# Interface mutations in a minibinder against NAD-dependent DNA ligase

The binder covers a patch of NAD-dependent DNA ligase where helices meet a long loop, a surface of aromatic rings bordered by acidic side chains. All structures and binding outcomes here come from computational prediction, not measurement.

Target: MDIKELINRRRRQIVLHSYLYYQLNTNIISDHTYDAWCKELAELQQKHPEESGAVEYLCKEFKDFDGSTGFHLGDADHSSHDKAMRLLRYHEKRRGS

Starting binder: NIEAQEARVEARLSGEDRELFRRLIEIARSDPEKRAIYKAIIMVVRRAIERGETDIRARLAEFFRKAGVDLSEYPPESRELLRELLQ

This is the structural model for those sequences.
């Protein structure tokens, strides 16, 4: 697997689920899964600094990312709200009630 | 749920770390507009504990500094705590 592709994927996952968690006050994945993604990304970026620097997605926002919090990340991407609402509606529909 | 995580985190802290956590949580928990900060304090401290970090105060200071705290958004009685934390 390409390290840059994995870093890019994890950044996007963390941003979207941070938005759900902090801005929409909900979640569709477990806290454990979210934490694991944060830890993995921090380790990938530490181990692969050149590849990490080459990933353009929110490169400024992730420069100092050590996995301790994603509080500020969800608002960094203008598309987060639309993506999160689509995912939440899909998730709620499948739950029924 | 996050309230259950609050209780578990507090139980794993002691001394000055527990008191700092309680004071910060009390500031944020009672304000619906600080729900995100409330959740973030719990998550930052929980992760620090799980990673075996010993300086919880430094982690919280880093969090509030990075979050860009505006002291005018906090009640006057809370500002001294936040100033001390951010020094």
């Amino acid at each position: 697997m390409d390290i840059k592709e994995l870093i890019n994927r994890r950044r996007r996952q963390i941003v979207l689920h941070s938005y759900l968690y902090y801005q929409l006050n909900t979640n569709i994945i477990s806290d454990h899964t979210y934490d694991a993604w944060c830890k993995e990304l921090a380790e990938l970026q530490q181990k692969h600094p050149e590849e990490s620097g080459a990933v353009e997605y929110l490169c400024k926002e992730f420069k100092d990312f050590d996995g301790s919090t994603g509080f500020h990340l969800g608002d960094a991407d203008h598309s987060s709200h639309d993506k999160a609402m689509r995912l939440l509606r899909y998730h709620e529909k499948r739950r029924g009630s | 749920n996050i309230e259950a995580q609050e209780a578990r985190v507090e139980a794993r802290l002691s001394g000055e770390d527990r008191e700092l956590f309680r004071r910060l949580i009390e500031i944020a928990r009672s304000d619906p507009e600080k729900r995100a900060i409330y959740k973030a304090i719990i998550m930052v401290v929980r992760r620090a504990i799980e990673r075996g970090e010993t300086d919880i105060r430094a982690r919280l200071a880093e969090f509030f500094r990075k979050a860009g705290v505006d002291l005018s958004e906090y009640p006057p009685e809370s500002r001294e705590l936040l100033r001390e934390l951010l020094q």

The target's helices present Tyr21, Tyr22, Asp31, Tyr34 and Asp35, and its loops supply Asn25 and the stretch from Asp64 to His72. The 87-residue binder meets them mainly through helices 3 and 4. Each design mutates the reference, the best binder so far, and is compared with it.

## Arg51Gln

If the binder carries Arg51Gln, it is predicted to bind less strongly. Arg51, in helix 3, hydrogen-bonds to the backbone of target Asp66. Glutamine is shorter and neutral, which may suit this acidic loop less well, although the mutant yields no reliable pose to inspect.

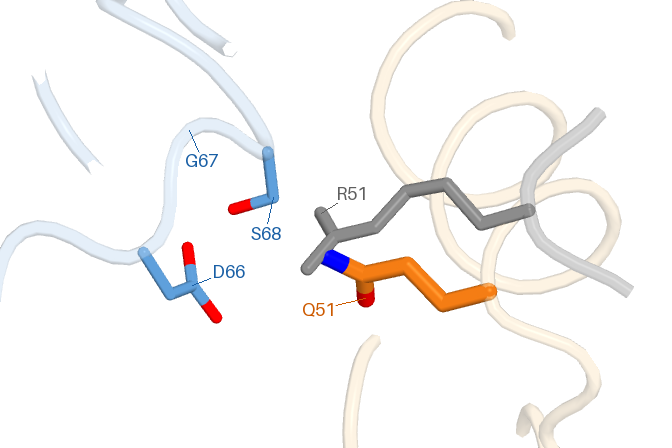
Arg51Gln beside target Asp66, Gly67 and Ser68, with the old side chain gray, the new one orange and target residues blue. In every panel, a dashed line is a polar contact in that particular model; a bond that most other predictions lack is treated as absent in the text.

## Ala36Ile

With Ala36Ile in place, the target is predicted to be engaged far worse than by the reference. Ala36, in helix 3, rests against target Tyr22. The mutant cannot be placed with confidence, but branched isoleucine plausibly needs more room than the ring leaves.

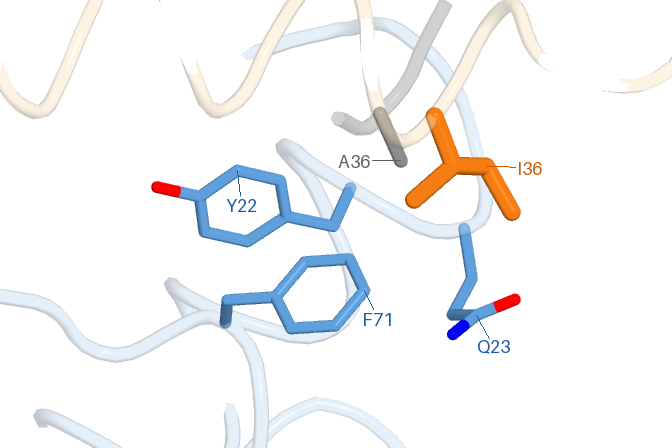
Ala36Ile beside target Tyr22, Gln23 and Phe71.

## Lys39Arg

With Lys39Arg in place, modelled binding is weaker. Lys39, in helix 3, lies against target Tyr21 and hydrogen-bonds to its backbone and to Asn25. The mutant's contacts are uncertain. Since arginine keeps the charge, the shape of the lysine probably matters.

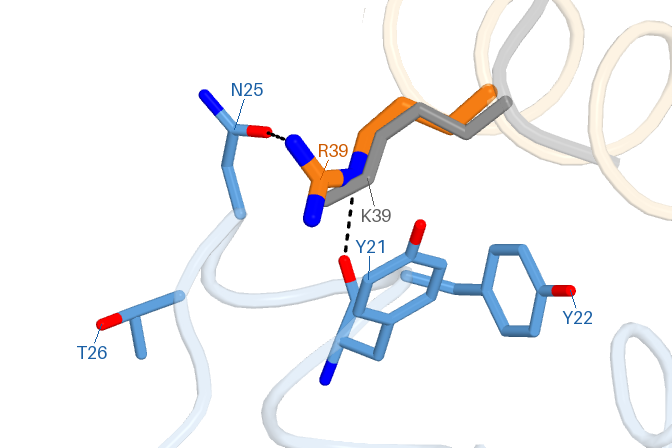
Lys39Arg beside target Tyr21, Tyr22, Asn25 and Thr26.

## Phe63Tyr

The sequence containing Phe63Tyr is predicted to bind much more loosely. Phe63, in helix 4, contacts target Phe71. No dependable complex emerges with tyrosine, whose hydroxyl may add unwelcome bulk and polarity to a nonpolar contact.

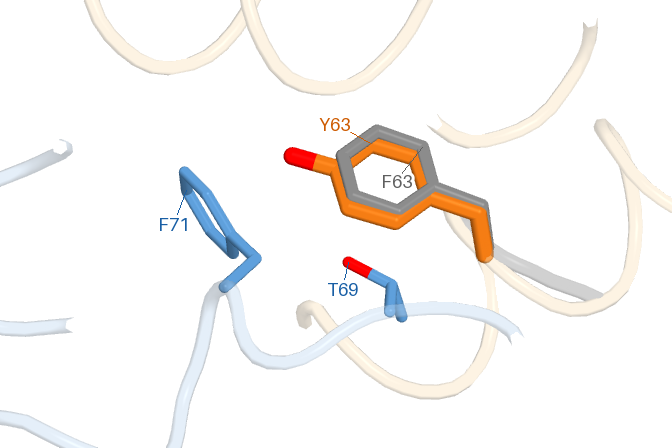
Phe63Tyr laid onto the reference pose, beside target Thr69 and Phe71.

## Arg35Gln

If the binder carries Arg35Gln, it is expected to bind less strongly. Arg35, in helix 3, only grazes target Asn25, and the mutant's position is unresolved. So faint a contact does not explain the loss.

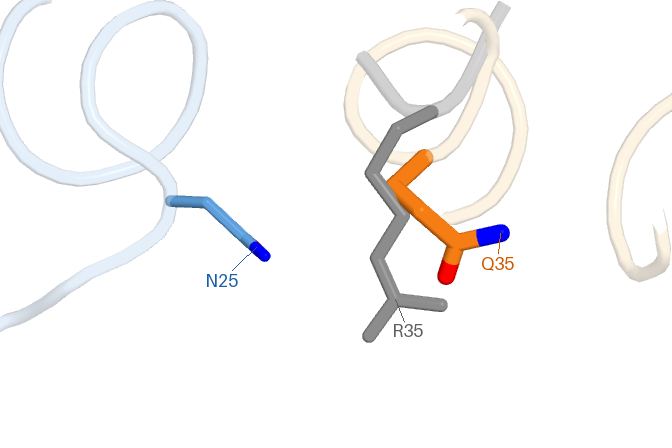
Arg35Gln beside target Asn25.

## Arg51His

With Arg51His in place, predicted engagement is worse than for the reference. The model cannot settle on a pose for this replacement either. Histidine, like glutamine, lacks arginine's reach and dependable charge, and so may fail to hold the backbone of target Asp66.

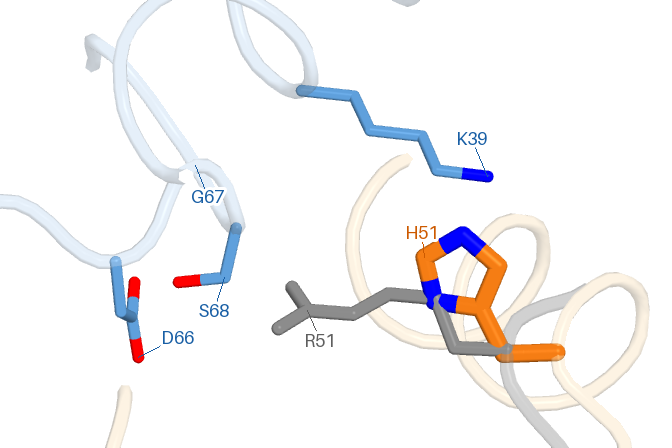
Arg51His beside target Lys39, Asp66, Gly67 and Ser68.

## Phe63Leu

With Phe63Leu in place, computed binding is stronger. Leucine keeps the contact with target Phe71, so an aromatic ring is not required here. Taken with the tyrosine result, this suggests that a smaller nonpolar side chain fits better. This design becomes the reference.

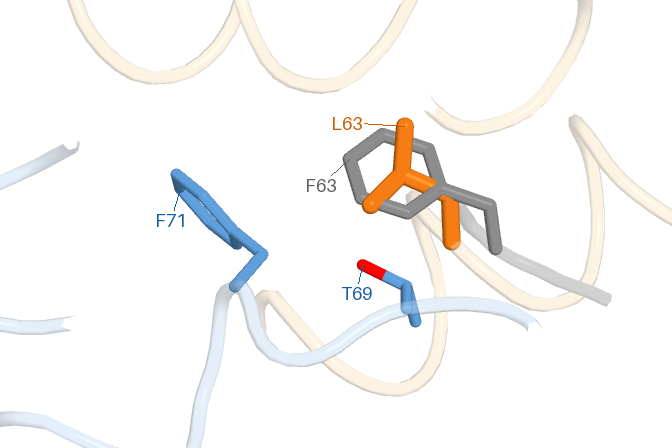
Phe63Leu beside target Thr69 and Phe71.

## Arg46Leu

The sequence containing Arg46Leu is predicted to bind more loosely. Arg46, in helix 3, forms a salt bridge with target Asp35, whereas leucine finds no lasting partner. Hydrogen bonds from binder Gln5 to target Asp31 and from binder Arg47 to the target Gly67 backbone also disappear. The missing charge pair is the likeliest cause.

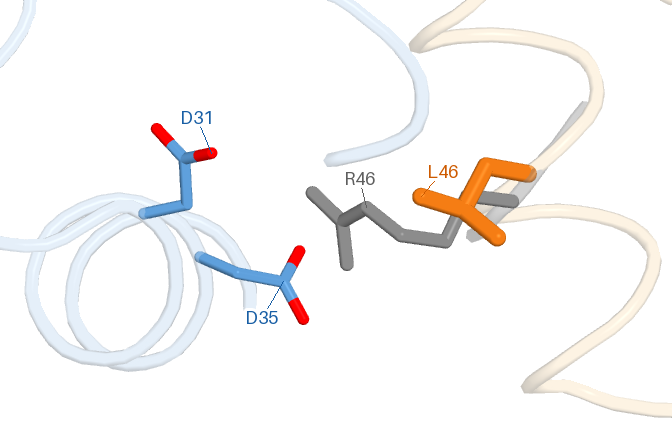
Arg46Leu beside target Asp31 and Asp35.

## Ala36Gly

If the binder carries Ala36Gly, it is predicted to bind far more strongly. In the reference, Ala36 presses on target Tyr22 and Phe71, while glycine only brushes these and Asn25. Binder Lys66 gains a salt bridge with target Asp64, and binder Arg47 loses its hydrogen bond to the target Gly67 backbone.

Glycine usually costs helix stability, but here removing the methyl group may let the binder seat better, consistent with the poor result for isoleucine. The reference now carries Phe63Leu/Ala36Gly.

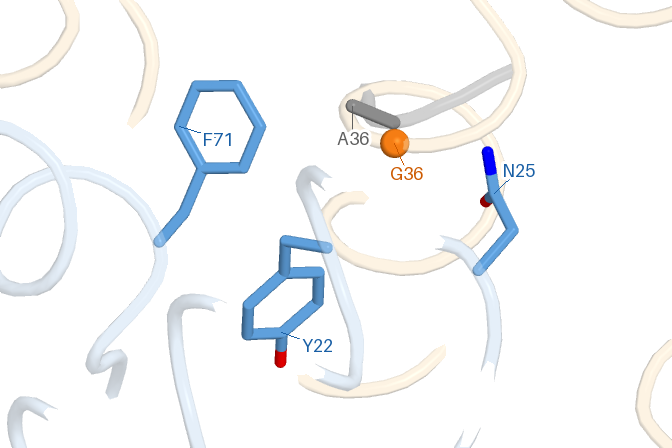
Ala36Gly beside target Tyr22, Asn25 and Phe71.

## Lys66Arg

With Lys66Arg in place, the target is predicted to be engaged far worse. Both side chains reach from helix 4 to target His72, but arginine trades the salt bridge with target Asp64 for a hydrogen bond to its backbone. Binder Arg47 gains contact with target Tyr34, which apparently cannot make up for the lost ion pair.

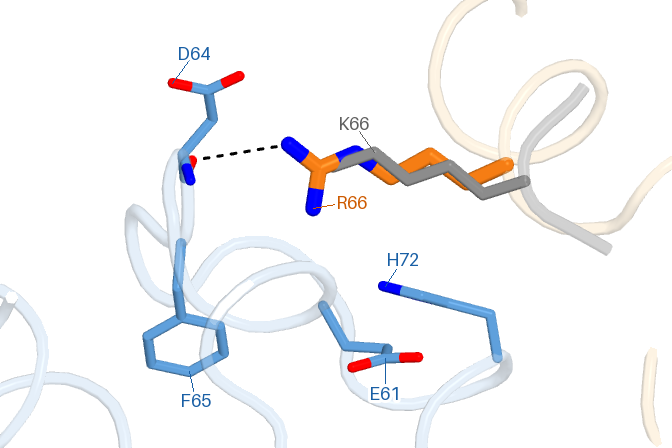
Lys66Arg beside target Glu61, Asp64, Phe65 and His72.

## Arg59Tyr

With Arg59Tyr in place, modelled binding is much weaker. Arg59, in helix 4, pairs with target Asp66 and leans on Ser68. Tyrosine preserves only the Ser68 contact, pointing to the salt bridge as this position's main contribution.

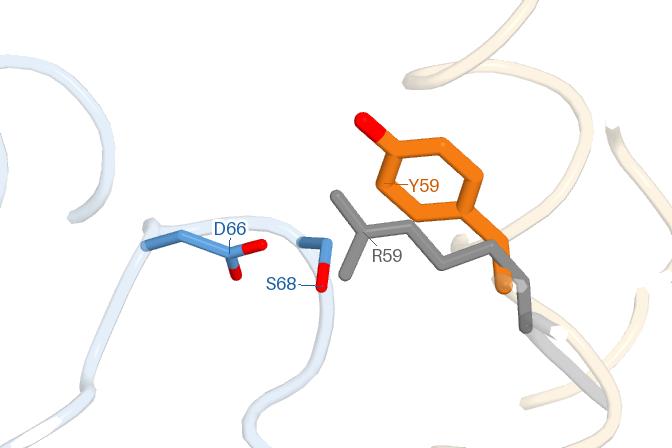
Arg59Tyr beside target Asp66 and Ser68.

## Tyr74Phe

The sequence containing Tyr74Phe is expected to bind about as tightly as the reference. Neither residue at this loop position makes sustained contact with the target. Binder Met43 loses its packing against target Tyr21, with no evident cost. The mutation is not kept.

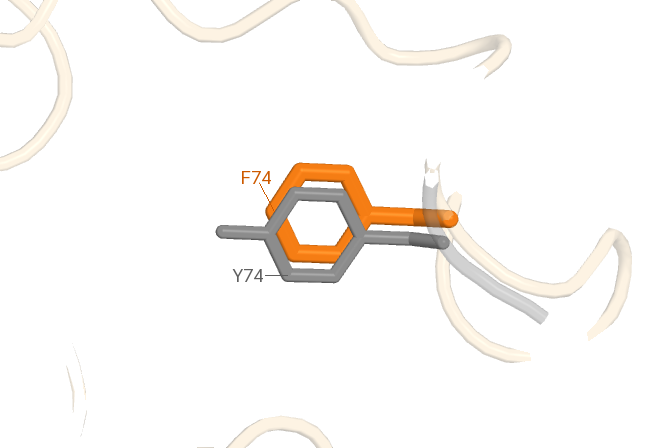
Tyr74Phe, with no target residue close enough to be drawn.

## Gln5Arg

If the binder carries Gln5Arg, it is predicted to bind about as strongly. The hydrogen bond from Gln5, in helix 1, to target Asp31 becomes a salt bridge. The two interactions seem interchangeable here, perhaps because water weakens the charge pair. Gln5 stays.

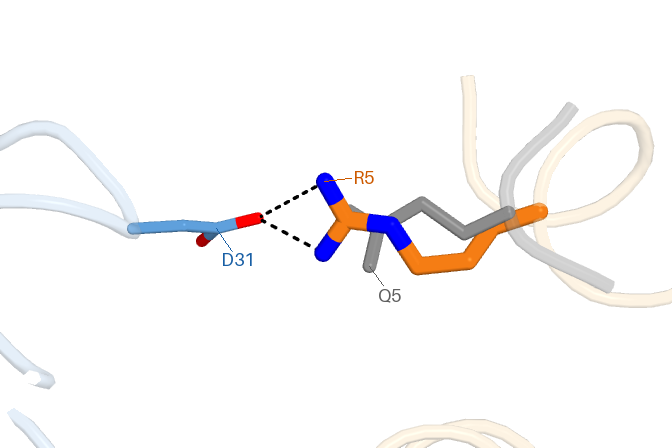
Gln5Arg beside target Asp31.

## Lys39His

With Lys39His in place, computed engagement is far worse than for the reference. Histidine packs against target Tyr21 and Tyr22 as lysine does, but hydrogen-bonds to the Tyr21 side chain instead of its backbone. Binder Met43 gains contact with target Asp31. Together with the arginine result, this suggests that lysine's slender chain and terminal amine suit the backbone interaction especially well.

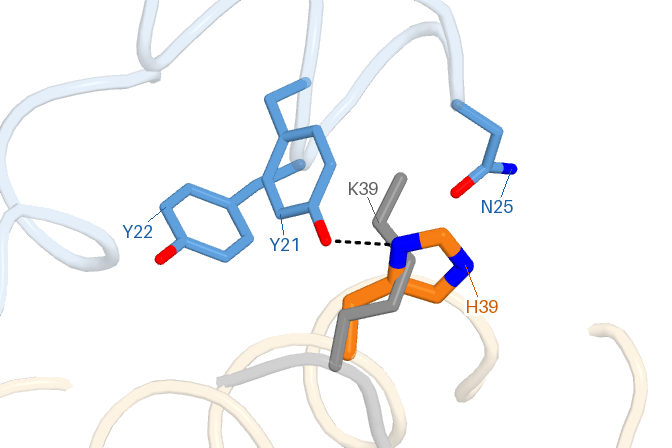
Lys39His beside target Tyr21, Tyr22 and Asn25.

## Ala67Leu

With Ala67Leu in place, predicted binding is much weaker. Ala67, in helix 4, sits against target Phe71. The mutant has no trustworthy pose, so crowding of the ring by the larger leucine is only an inference.

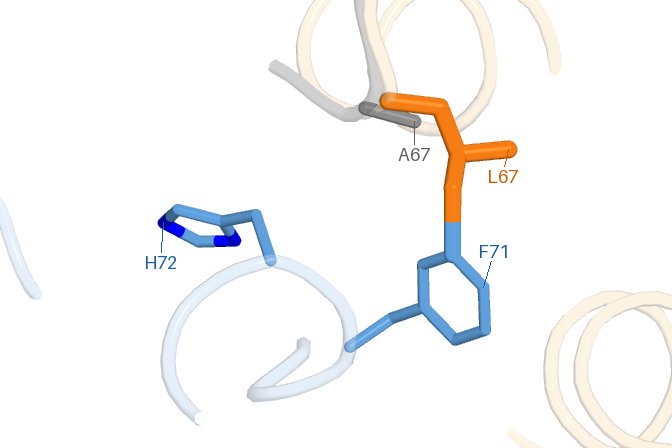
Ala67Leu beside target Phe71 and His72.

## Met43His

The sequence containing Met43His is predicted to bind more tightly. Met43, in helix 3, packs against target Tyr21. Histidine keeps that packing and adds a hydrogen bond to the same residue, so it probably complements both the ring and the hydroxyl. Met43His joins the reference.

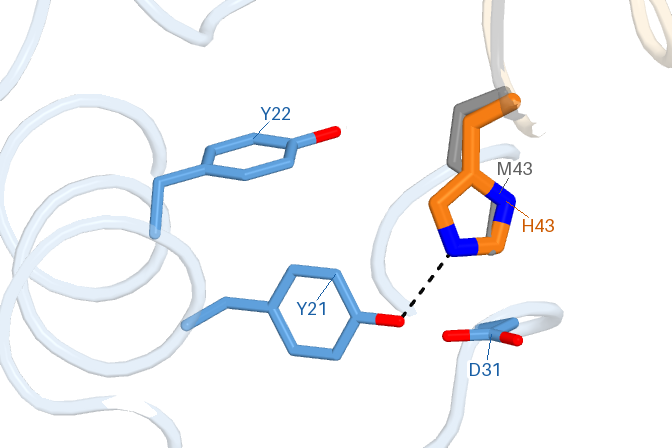
Met43His beside target Tyr21, Tyr22 and Asp31.

## His43Arg

If the binder carries His43Arg, it is expected to bind less strongly. Arginine still touches target Tyr21, and adds packing on Asp31 and salt bridges with Asp31 and Asp35. Binder Arg47 gains contact with target Ser68, and binder Glu50 no longer sits near the like-charged target Asp35.

These apparent gains do not explain the decline. The lost hydrogen bond to Tyr21 may outweigh them, particularly as binder Arg46 and Arg47 already pair with Asp35.

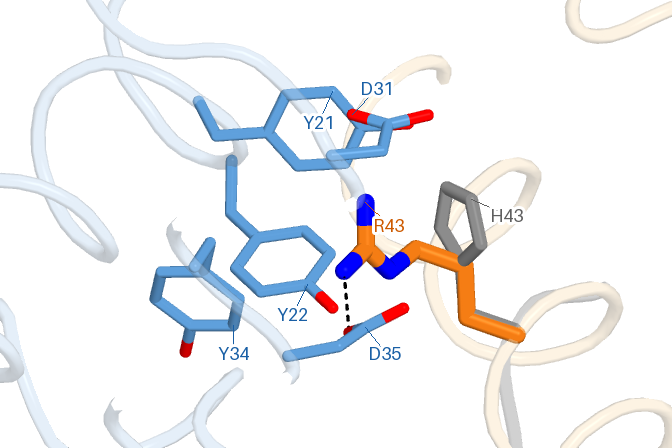
His43Arg beside target Tyr21, Tyr22, Asp31, Tyr34 and Asp35.

## Phe63Leu/Ala36Gly/Met43His

The best design carries Phe63Leu/Ala36Gly/Met43His. It is predicted to bind far more strongly than the starting binder, and its interface is modelled with confidence.

Final binder: NIEAQEARVEARLSGEDRELFRRLIEIARSDPEKRGIYKAIIHVVRRAIERGETDIRARLAELFRKAGVDLSEYPPESRELLRELLQ

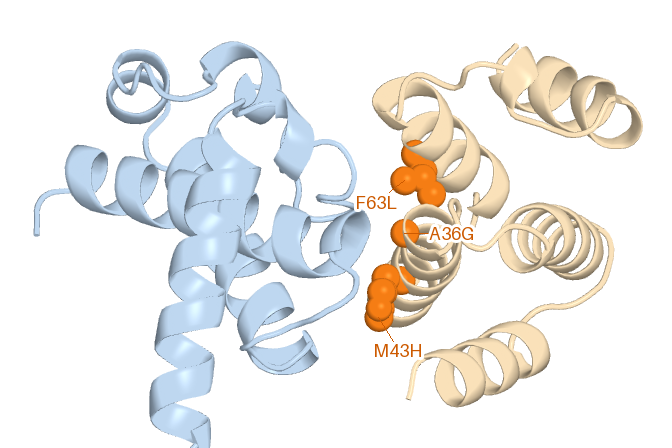
The final complex, with the target pale blue, the binder pale orange and side chains that differ from the start as orange spheres.

## What the target wants from a binder

Against target Tyr22 and Phe71, the predictions favor small or compact residues: glycine at binder position 36, leucine at 63 and alanine at 67. Binder Ile37 and Ala40 also line this patch, though neither is varied. At target Tyr21, they favor side chains that both pack and hydrogen-bond, with binder Lys39 reaching the backbone and His43 the side chain.

Along the acidic border, the predictions favor specific basic residues: binder Arg46 for target Asp35, Arg59 for Asp66, Lys66 for Asp64 and Arg51 for the loop backbone. Binder Arg47, untested, also pairs with Asp35, and Arg35 is preferred to glutamine for unclear reasons. Positions 5 and 74 tolerate the substitutions tried.

The changes to avoid are added bulk against the aromatic patch, removal of these charges and arginine in place of either interface lysine. Extra salt bridges alone do not improve predicted binding at position 5 or 43.